# Mutating a minibinder against a DinB family protein

The target was a bacterial DinB family protein.

Target sequence: MNRIMNEKWPWIEAAHGMRSQLLNILSDADLAFSPGGQTMTLGALCRQMGETEHAYIQSLKTLKQEWSYHHPEADVASHVAQLKAWFQTLDDEMQATITTFWDEDGNKTIDRGGPVTVEFQLDVYLQAVLIFLGKATIYLRAMNKQLPPFFEEYIG

Starting binder sequence: RSFLDELADLYAPYPDIEFRAAAHAQVRFLRRMLRDADGEPDPELRRRKYEAVGELFAVVDDYVRRTVARSR

The predicted pose of the binder on its target:
């Protein structure tokens, strides 16, 4: 098992697991919730997270960060089952991509408006997932929903 | 005064409730990573784990600064 899989993936997998626990407690109706103002719906937030993960997966494959991808189904943000299936596909693809790495691949560079290493790119991706999880707690509390398992310990 | 308290102070000037919740999640997760490093018996791997936490702190700081700049 390569060094990236040993040192980076376990924390990313933990964050993906907490995202799965979040989706496990949601209904399709919950996805329409917005806390008000210019804040997007919870479903739109989930869609944004999936499009972000897609961009990071492609950057690991192509060594270039691009933001042009959008999910082809307009209503994915309204269906928990579709979001779950999409995230499972993305998570499997990211794991498969990192599994193919040699130890030296962590030092390759990705062009995201300037060069960053693959290791740094994965650190940034983990922060993007944690930002999503933190924002989601605001939605859950506004909806008076109990936080999923481990959120109080790891996320808040 | 803990490392987590320092991160919380760094984000205090950003009153957006979403930013504060995101920063809080990042800080709590870093605390769990620090506990993992503290329990690592191999001195070389333990040192690498502490370095990884420091690198992630730099990432969090950079993200917050870029997000504030875009909201101007």
């Amino acid at each position: 098992m390569n060094r990236i899989m040993n040192e980076k993936w376990p924390w990313i997998e933990a964050a993906h697991g907490m995202r799965s626990q979040l989706l496990n407690i949601l209904s399709d109706a919950d996805l329409a919730f917005s806390p008000g103002g210019q804040t997007m719906t919870l479903g739109a937030l989930c869609r944004q997270m999936g499009e972000t993960e897609h961009a990071y997966i492609q950057s690991l494959k192509t060594l270039k960060q691009e933001w042009s991808y959008h999910h082809p189904e307009a209503d994915v943000a309204s269906h928990v089952a579709q979001l779950k299936a999409w995230f499972q596909t993305l998570d499997d693809e990211m794991q498969a991509t990192i599994t193919t790495f040699w130890d030296e691949d962590g030092n390759k560079t990705i062009d995201r408006g300037g060069p960053v290493t693959v290791e740094f790119q994965l650190d940034v991706y983990l922060q993007a997932v944690l930002i999503f999880l933190g924002k989601a707690t605001i939605y859950l509390r506004a909806m008076n929903k109990q936080l999923p398992p481990f959120f109080e310990e790891y996320i808040g | 005064r803990s490392f987590l308290d320092e991160l919380a102070d760094l984000y205090a000037p950003y009153p957006d409730i979403e930013f504060r919740a995101a920063a809080h999640a990042q800080v709590r997760f870093l605390r769990r990573m620090l506990r993992d490093a503290d329990g690592e018996p191999d001195p070389e791997l333990r040192r690498r784990k502490y370095e990884a936490v420091g690198e992630l702190f730099a990432v969090v700081d950079d993200y917050v600064r870029r997000t504030v700049a875009r909201s101007r």

All structures and binding effects described here were computed; none were measured.

## Step 1: Ala25Val and Glu55Arg

Per the model, the binder mutations Ala25Val and Glu55Arg together greatly enhanced recognition of the target. On helix 2, Ala25 had touched only target Ile155, whereas valine also reached Leu130, Leu133 and Gly134, plausibly filling a hydrophobic hollow. On helix 3, Glu55 had lain near the like-charged target Asp123. Arginine formed a salt bridge with target Glu119, although it approached the positive Lys8. Binder Arg28 and Arg32 lost hydrogen bonds. Neither mutation could be credited alone, and the variant became the parent, the design on which the next mutations were made.

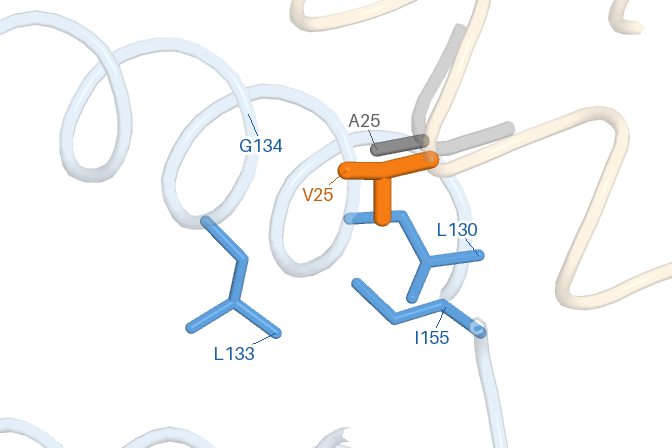
Ala25Val with target Leu130, Leu133, Gly134 and Ile155, showing the old side chain in gray, the new one in orange and target residues in blue. Only one of the repeated predictions is pictured each time, with dashes for its possible hydrogen bonds; the text goes by what most predictions agree on, which may be fewer bonds.

## Step 2: Gln26Phe and Asp36Tyr

Against the parent, Gln26Phe with Asp36Tyr was predicted to make a far poorer binder. On helix 2, Gln26 had hydrogen-bonded to target Gln127 and touched Leu130 and Ile131, while Asp36 had rested against target Trp11. The variant could not be placed reliably, so its contacts were unknown. Phenylalanine cannot make glutamine's hydrogen bond, but either bulky ring might have been responsible. Both mutations were discarded.

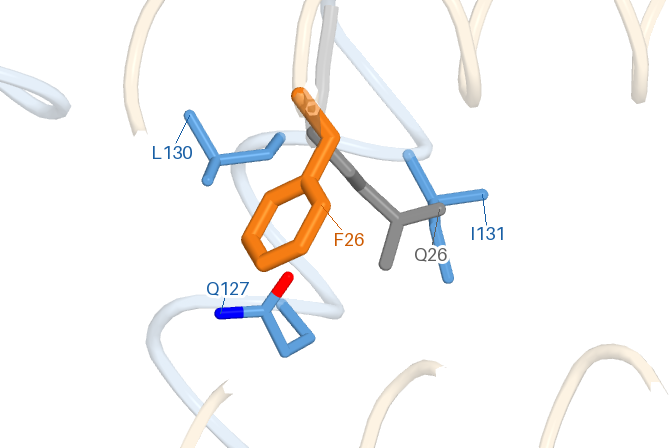
Gln26Phe, superimposed on the parent's pose, with target Gln127, Leu130 and Ile131.

## Step 3: Ile17Trp

When Ile17Trp was introduced into the parent, predicted binding was greatly weakened. Isoleucine on helix 2 had touched target Ile138, and tryptophan added Pro35 and Tyr139. The broader contact did not explain the loss, though it showed that touching more of a target need not help. Ile17 stayed.

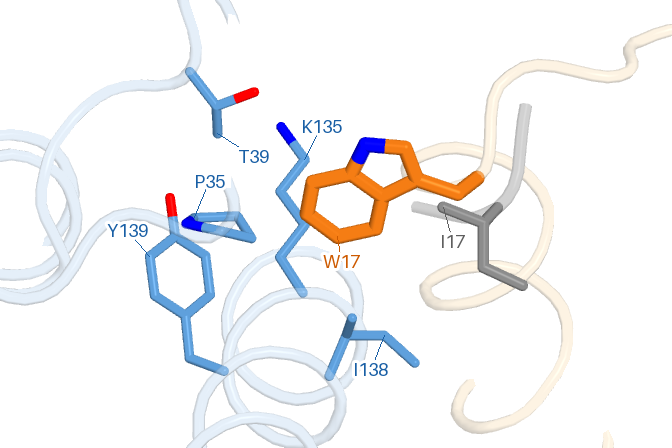
Ile17Trp with target Pro35, Thr39, Lys135, Ile138 and Tyr139.

## Step 4: Ala22Ile

Next to the parent, the Ala22Ile variant was predicted to bind far better. Alanine on helix 2 had met only target Ile131, while isoleucine extended to Gly134 and Lys135. Glycine leaves room on a helix surface, and the larger hydrophobic side chain probably filled it. Binder Ile17 and Ala21 lost contact with target Ile138 and Gly134, respectively. Ala22Ile was carried forward.

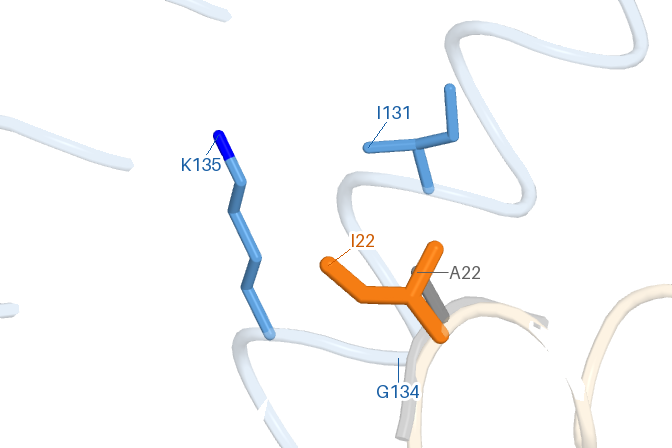
Ala22Ile with target Ile131, Gly134 and Lys135.

## Step 5: Leu56Phe

The Leu56Phe variant's modelled grip on the target was much looser than before. Leucine on helix 3 had touched target Leu126, and the ring added Gln127 and Leu130. Binder Glu18 gained a salt bridge to target Lys135, but binder Gln26 and Arg55 lost their packing against target Leu130 and Glu119, respectively. In this parent, the ring may have disturbed its neighbours. Leu56 was retained.

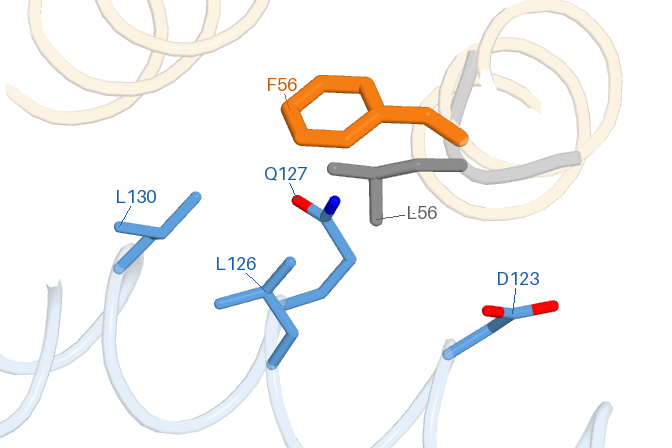
Leu56Phe with target Asp123, Leu126, Gln127 and Leu130.

## Step 6: Phe3Pro and Arg55Asp

With Phe3Pro and Arg55Asp, predicted binding moved upward. Position 3, on helix 1, made no lasting target contact before or after. Arg55 had by now bridged to target Glu119 and Asp123 while lying near Lys8. Aspartate reversed this arrangement, pairing with Lys8 and sitting near both acids. The Lys8 pairing may have been the more valuable, but this step could not separate the two mutations. Both entered the parent.

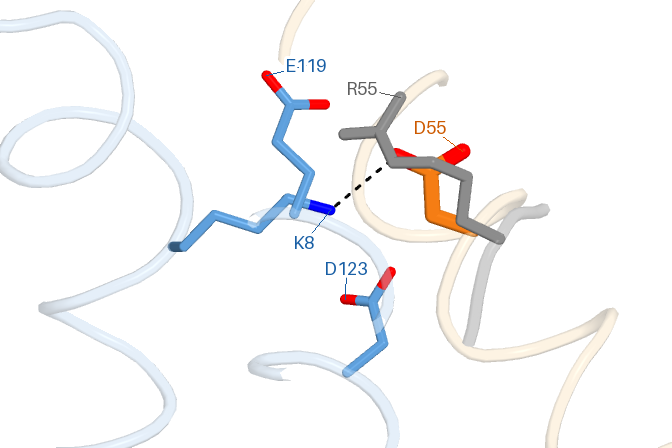
Arg55Asp with target Lys8, Glu119 and Asp123.

## Step 7: Glu18Gln

Per the model, Glu18Gln impaired recognition of the target. Both side chains, on helix 2, lay against target Lys135, and elsewhere binder Arg32 lost contact with target Trp11. Glutamine keeps glutamate's shape without its charge, so a weaker attraction to the lysine was a plausible cause. Glu18 was kept.

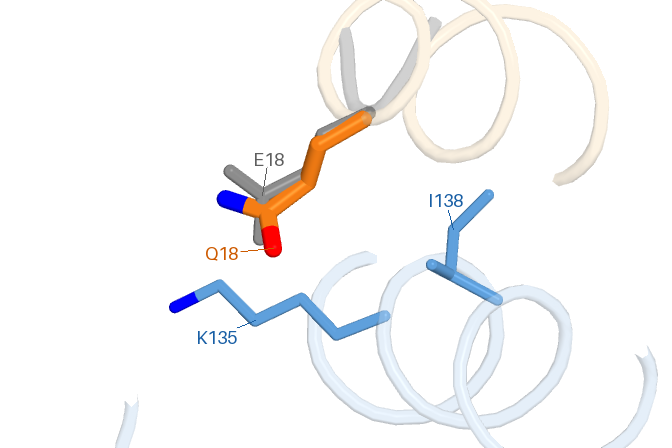
Glu18Gln with target Lys135 and Ile138.

## Step 8: Leu56Phe

Against the parent, which now carried Pro3 and Asp55, Leu56Phe was predicted to leave binding about unchanged. The ring kept leucine's contact with target Leu126 and added Asp123, Gln127 and Leu130. Unlike in step 5, no other contacts were lost, suggesting that its cost depended on its surroundings. With no clear gain, it was not adopted.

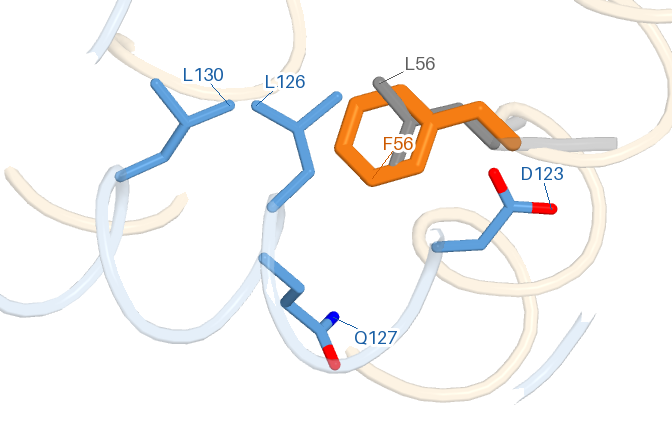
Leu56Phe with target Asp123, Leu126, Gln127 and Leu130.

## Step 9: Ile22Val and Arg32Gln

When Ile22Val and Arg32Gln were introduced into helix 2, computed binding was left essentially unchanged. Valine still covered target Ile131 and Gly134 but no longer reached Lys135. Glutamine kept target Tyr154 and gave up Trp11. The lost contacts seemed dispensable, unless the two mutations offset each other. The parent stood.

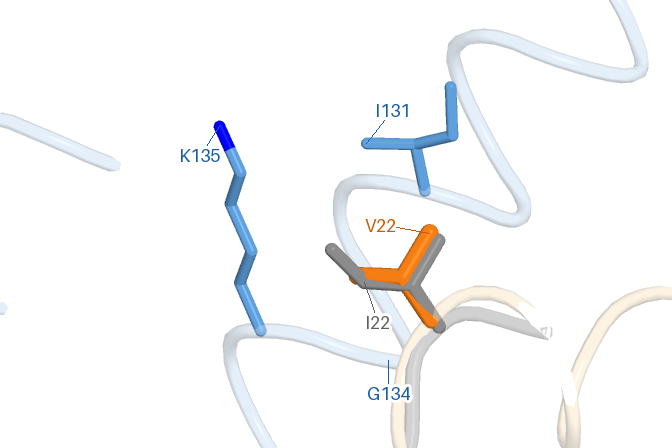
Ile22Val with target Ile131, Gly134 and Lys135.

## Step 10: Asp36Ser

Next to the parent, the Asp36Ser variant was predicted to bind about equally well. Serine rested against target Trp11 as aspartate had, although binder Arg32 lost contact with that ring. The negative charge at position 36 therefore appeared to contribute little. The mutation was not kept.

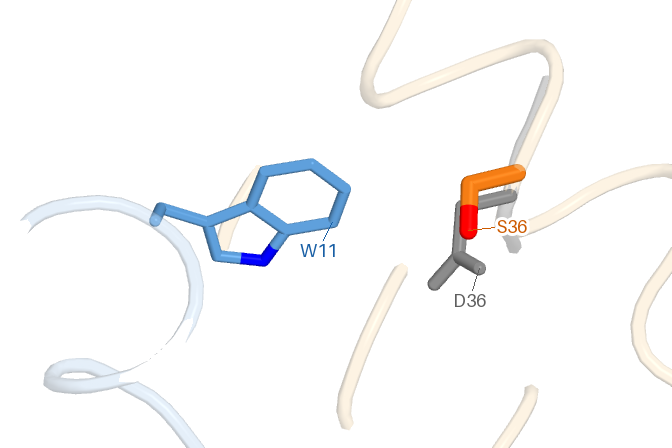
Asp36Ser with target Trp11.

## Step 11: Arg28Tyr and Asp55Asn

With Arg28Tyr and Asp55Asn, the modelled grip on the target was far looser. Arg28, on helix 2, had hydrogen-bonded to the backbone of target Tyr154 and lain along Tyr154 and Ile155. Tyrosine touched target Met18 instead. The neutral Asn55 lost the salt bridge to target Lys8 and found no consistent partner. The binder shifted, and its Ile22, Val25 and Phe29 each lost some packing. Removing either polar anchor could have caused this, and neither mutation was kept.

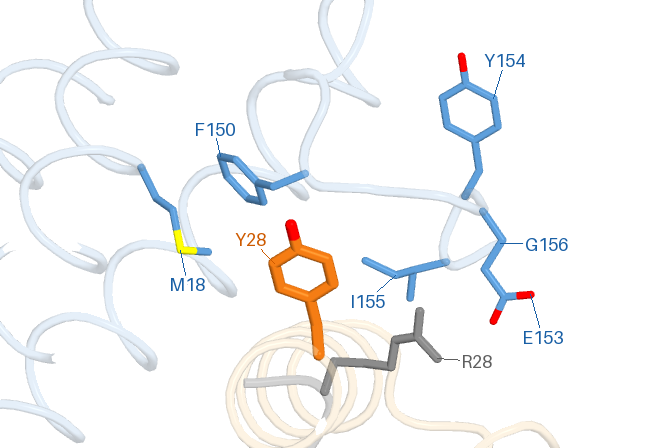
Arg28Tyr with target Met18, Phe150, Glu153, Tyr154, Ile155 and Gly156.

## Step 12: Arg28Phe and Leu56His

Arg28Phe with Leu56His sent predicted binding sharply downward. Phenylalanine still touched target Tyr154 but lost the backbone hydrogen bond and the Ile155 contact, and binder Val25 lost target Gly134 and Ile155. Histidine kept target Leu126 and hydrogen-bonded to Asp123 and Gln127, while binder His24 bonded to the target Tyr154 backbone. These new bonds apparently did not compensate, though the loss could not be assigned to either mutation. The parent was retained.

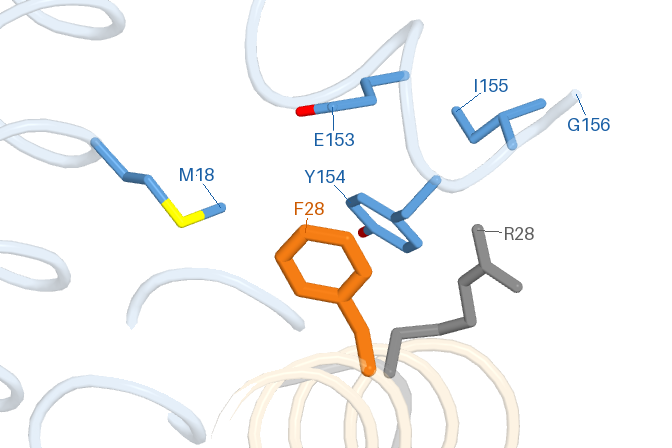
Arg28Phe with target Met18, Glu153, Tyr154, Ile155 and Gly156.

## Step 13: Asp55Arg

Per the model, Asp55Arg greatly impaired recognition of the target. Arginine regained the salt bridge to target Glu119 but placed a positive charge beside Lys8, aspartate's former partner. Along helix 3, binder Leu56 lost target Leu126, and binder Val59 lost target Phe120 and Gln127. This reversal isolated one half of step 6: with Pro3 present, aspartate was strongly preferred, probably because it paired with Lys8 and let the helix sit closely. Asp55 stayed.

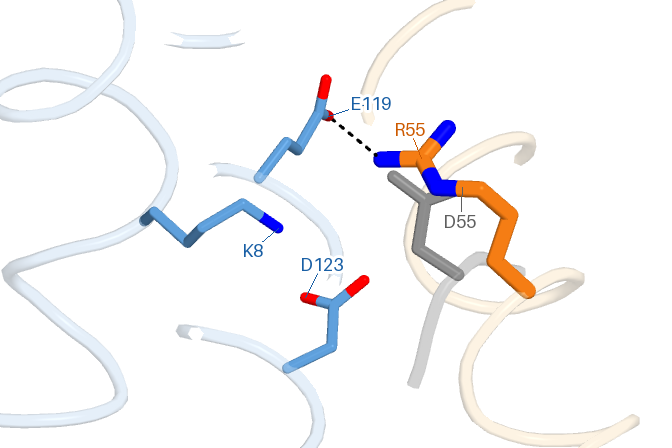
Asp55Arg with target Lys8, Glu119 and Asp123.

## Step 14: Glu18Thr and Leu56Met

Against the parent, Glu18Thr with Leu56Met was predicted to make a much poorer binder. Where glutamate had lain against target Lys135, the short, neutral threonine only grazed Lys135 and Ile138. Methionine kept target Leu126 and added Asp123, while the adjacent binder Asp55 lost its bridge to target Lys8. Weaker charge pairing at both sites was a possible cause. Both mutations were dropped.

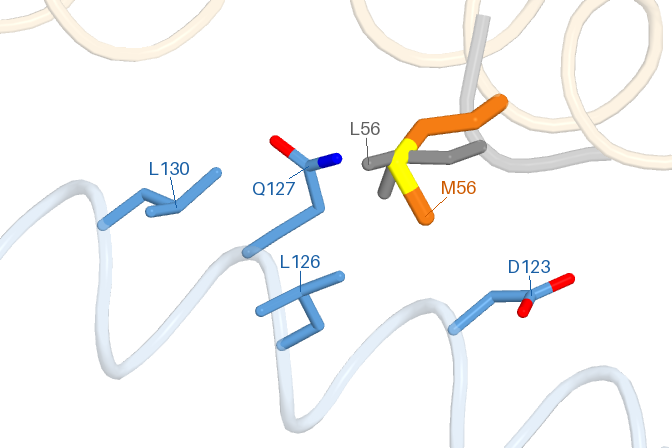
Leu56Met with target Asp123, Leu126, Gln127 and Leu130.

## Step 15: Arg32Thr and Val60Lys

When Arg32Thr and Val60Lys were introduced, computed binding was greatly weakened. Threonine preserved the contacts with target Trp11 and Tyr154 and added a hydrogen bond to the Tyr154 backbone. Val60, on helix 3, had only brushed target Gln127, and lysine made no lasting contact. These local changes did not explain the result. The effect may have been indirect, since binder Asp55 lost its bridge to target Lys8 and binder Gln26 lost target Leu130. The parent stood.

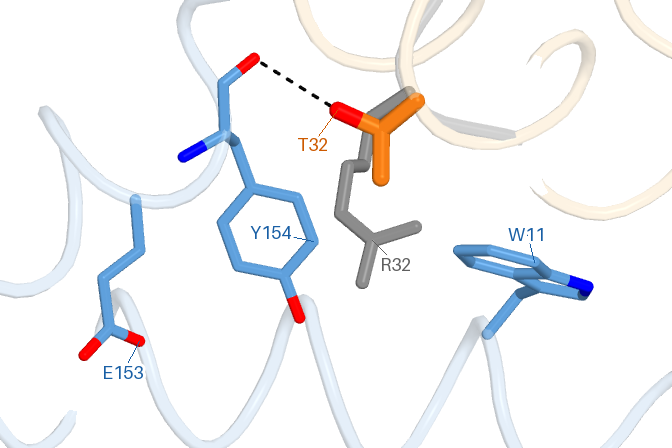
Arg32Thr with target Trp11, Glu153 and Tyr154.

## Step 16: Ile22Gln and Met33Tyr

Next to the parent, the variant with Ile22Gln and Met33Tyr was predicted to bind far worse. Glutamine kept target Ile131 but lost Gly134 and Lys135, leaving the same contact alanine once had. Further along helix 2, tyrosine met target Trp11 as methionine had. The bridge from binder Asp55 to target Lys8 also disappeared. A polar residue probably suited position 22 poorly, although the tyrosine may have contributed. Neither was kept.

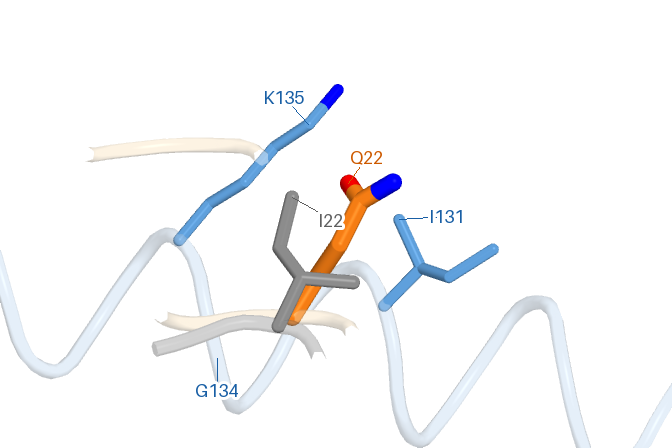
Ile22Gln with target Ile131, Gly134 and Lys135.

## The resulting design

The best design was the one made in step 6, which differed from the start by Phe3Pro, Ala22Ile, Ala25Val and Glu55Asp. It was predicted to bind far better than the starting binder, and its interface was modelled with confidence.

Final binder sequence: RSPLDELADLYAPYPDIEFRAIAHVQVRFLRRMLRDADGEPDPELRRRKYEAVGDLFAVVDDYVRRTVARSR

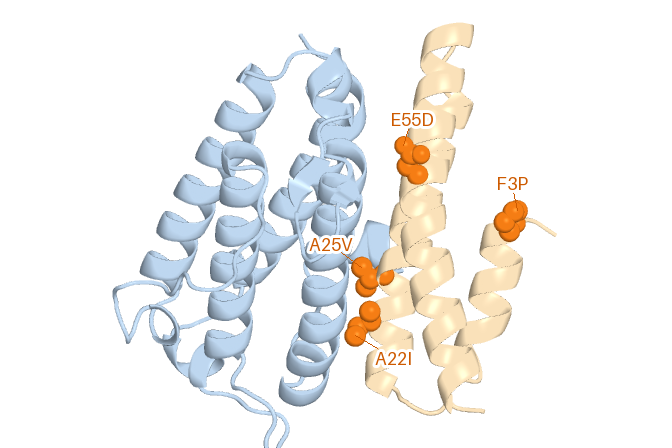
The final complex, with the target in pale blue, the binder in pale orange and side chains that differ from the start as orange spheres.

## What this target wants from a binder

The predictions favored branched hydrophobic side chains at binder positions 22 and 25, covering target Leu130, Ile131, Gly134 and Ile155. Binder Phe29, never mutated, spanned a hydrophobic patch that included target Trp11, Met18, Leu126 and Tyr154. On helix 3, Leu56 and Val59 extended the packing.

Around this core, the predictions favored acidic residues facing the target's lysines, with Asp55 at Lys8 and Glu18 at Lys135. The untested binder Arg48 paired with target Glu7. Keeping the hydrogen bonds from binder Gln26 to target Gln127 and from binder Arg28 to the target Tyr154 backbone also appeared favorable, although that evidence came only from paired mutations. Binder position 36 tolerated serine.

The predictions disfavored arginine at binder position 55, removal of the charge at 18 and, less certainly, a polar residue at 22. No variant that added an aromatic ring improved predicted binding, even when the ring touched more of the target.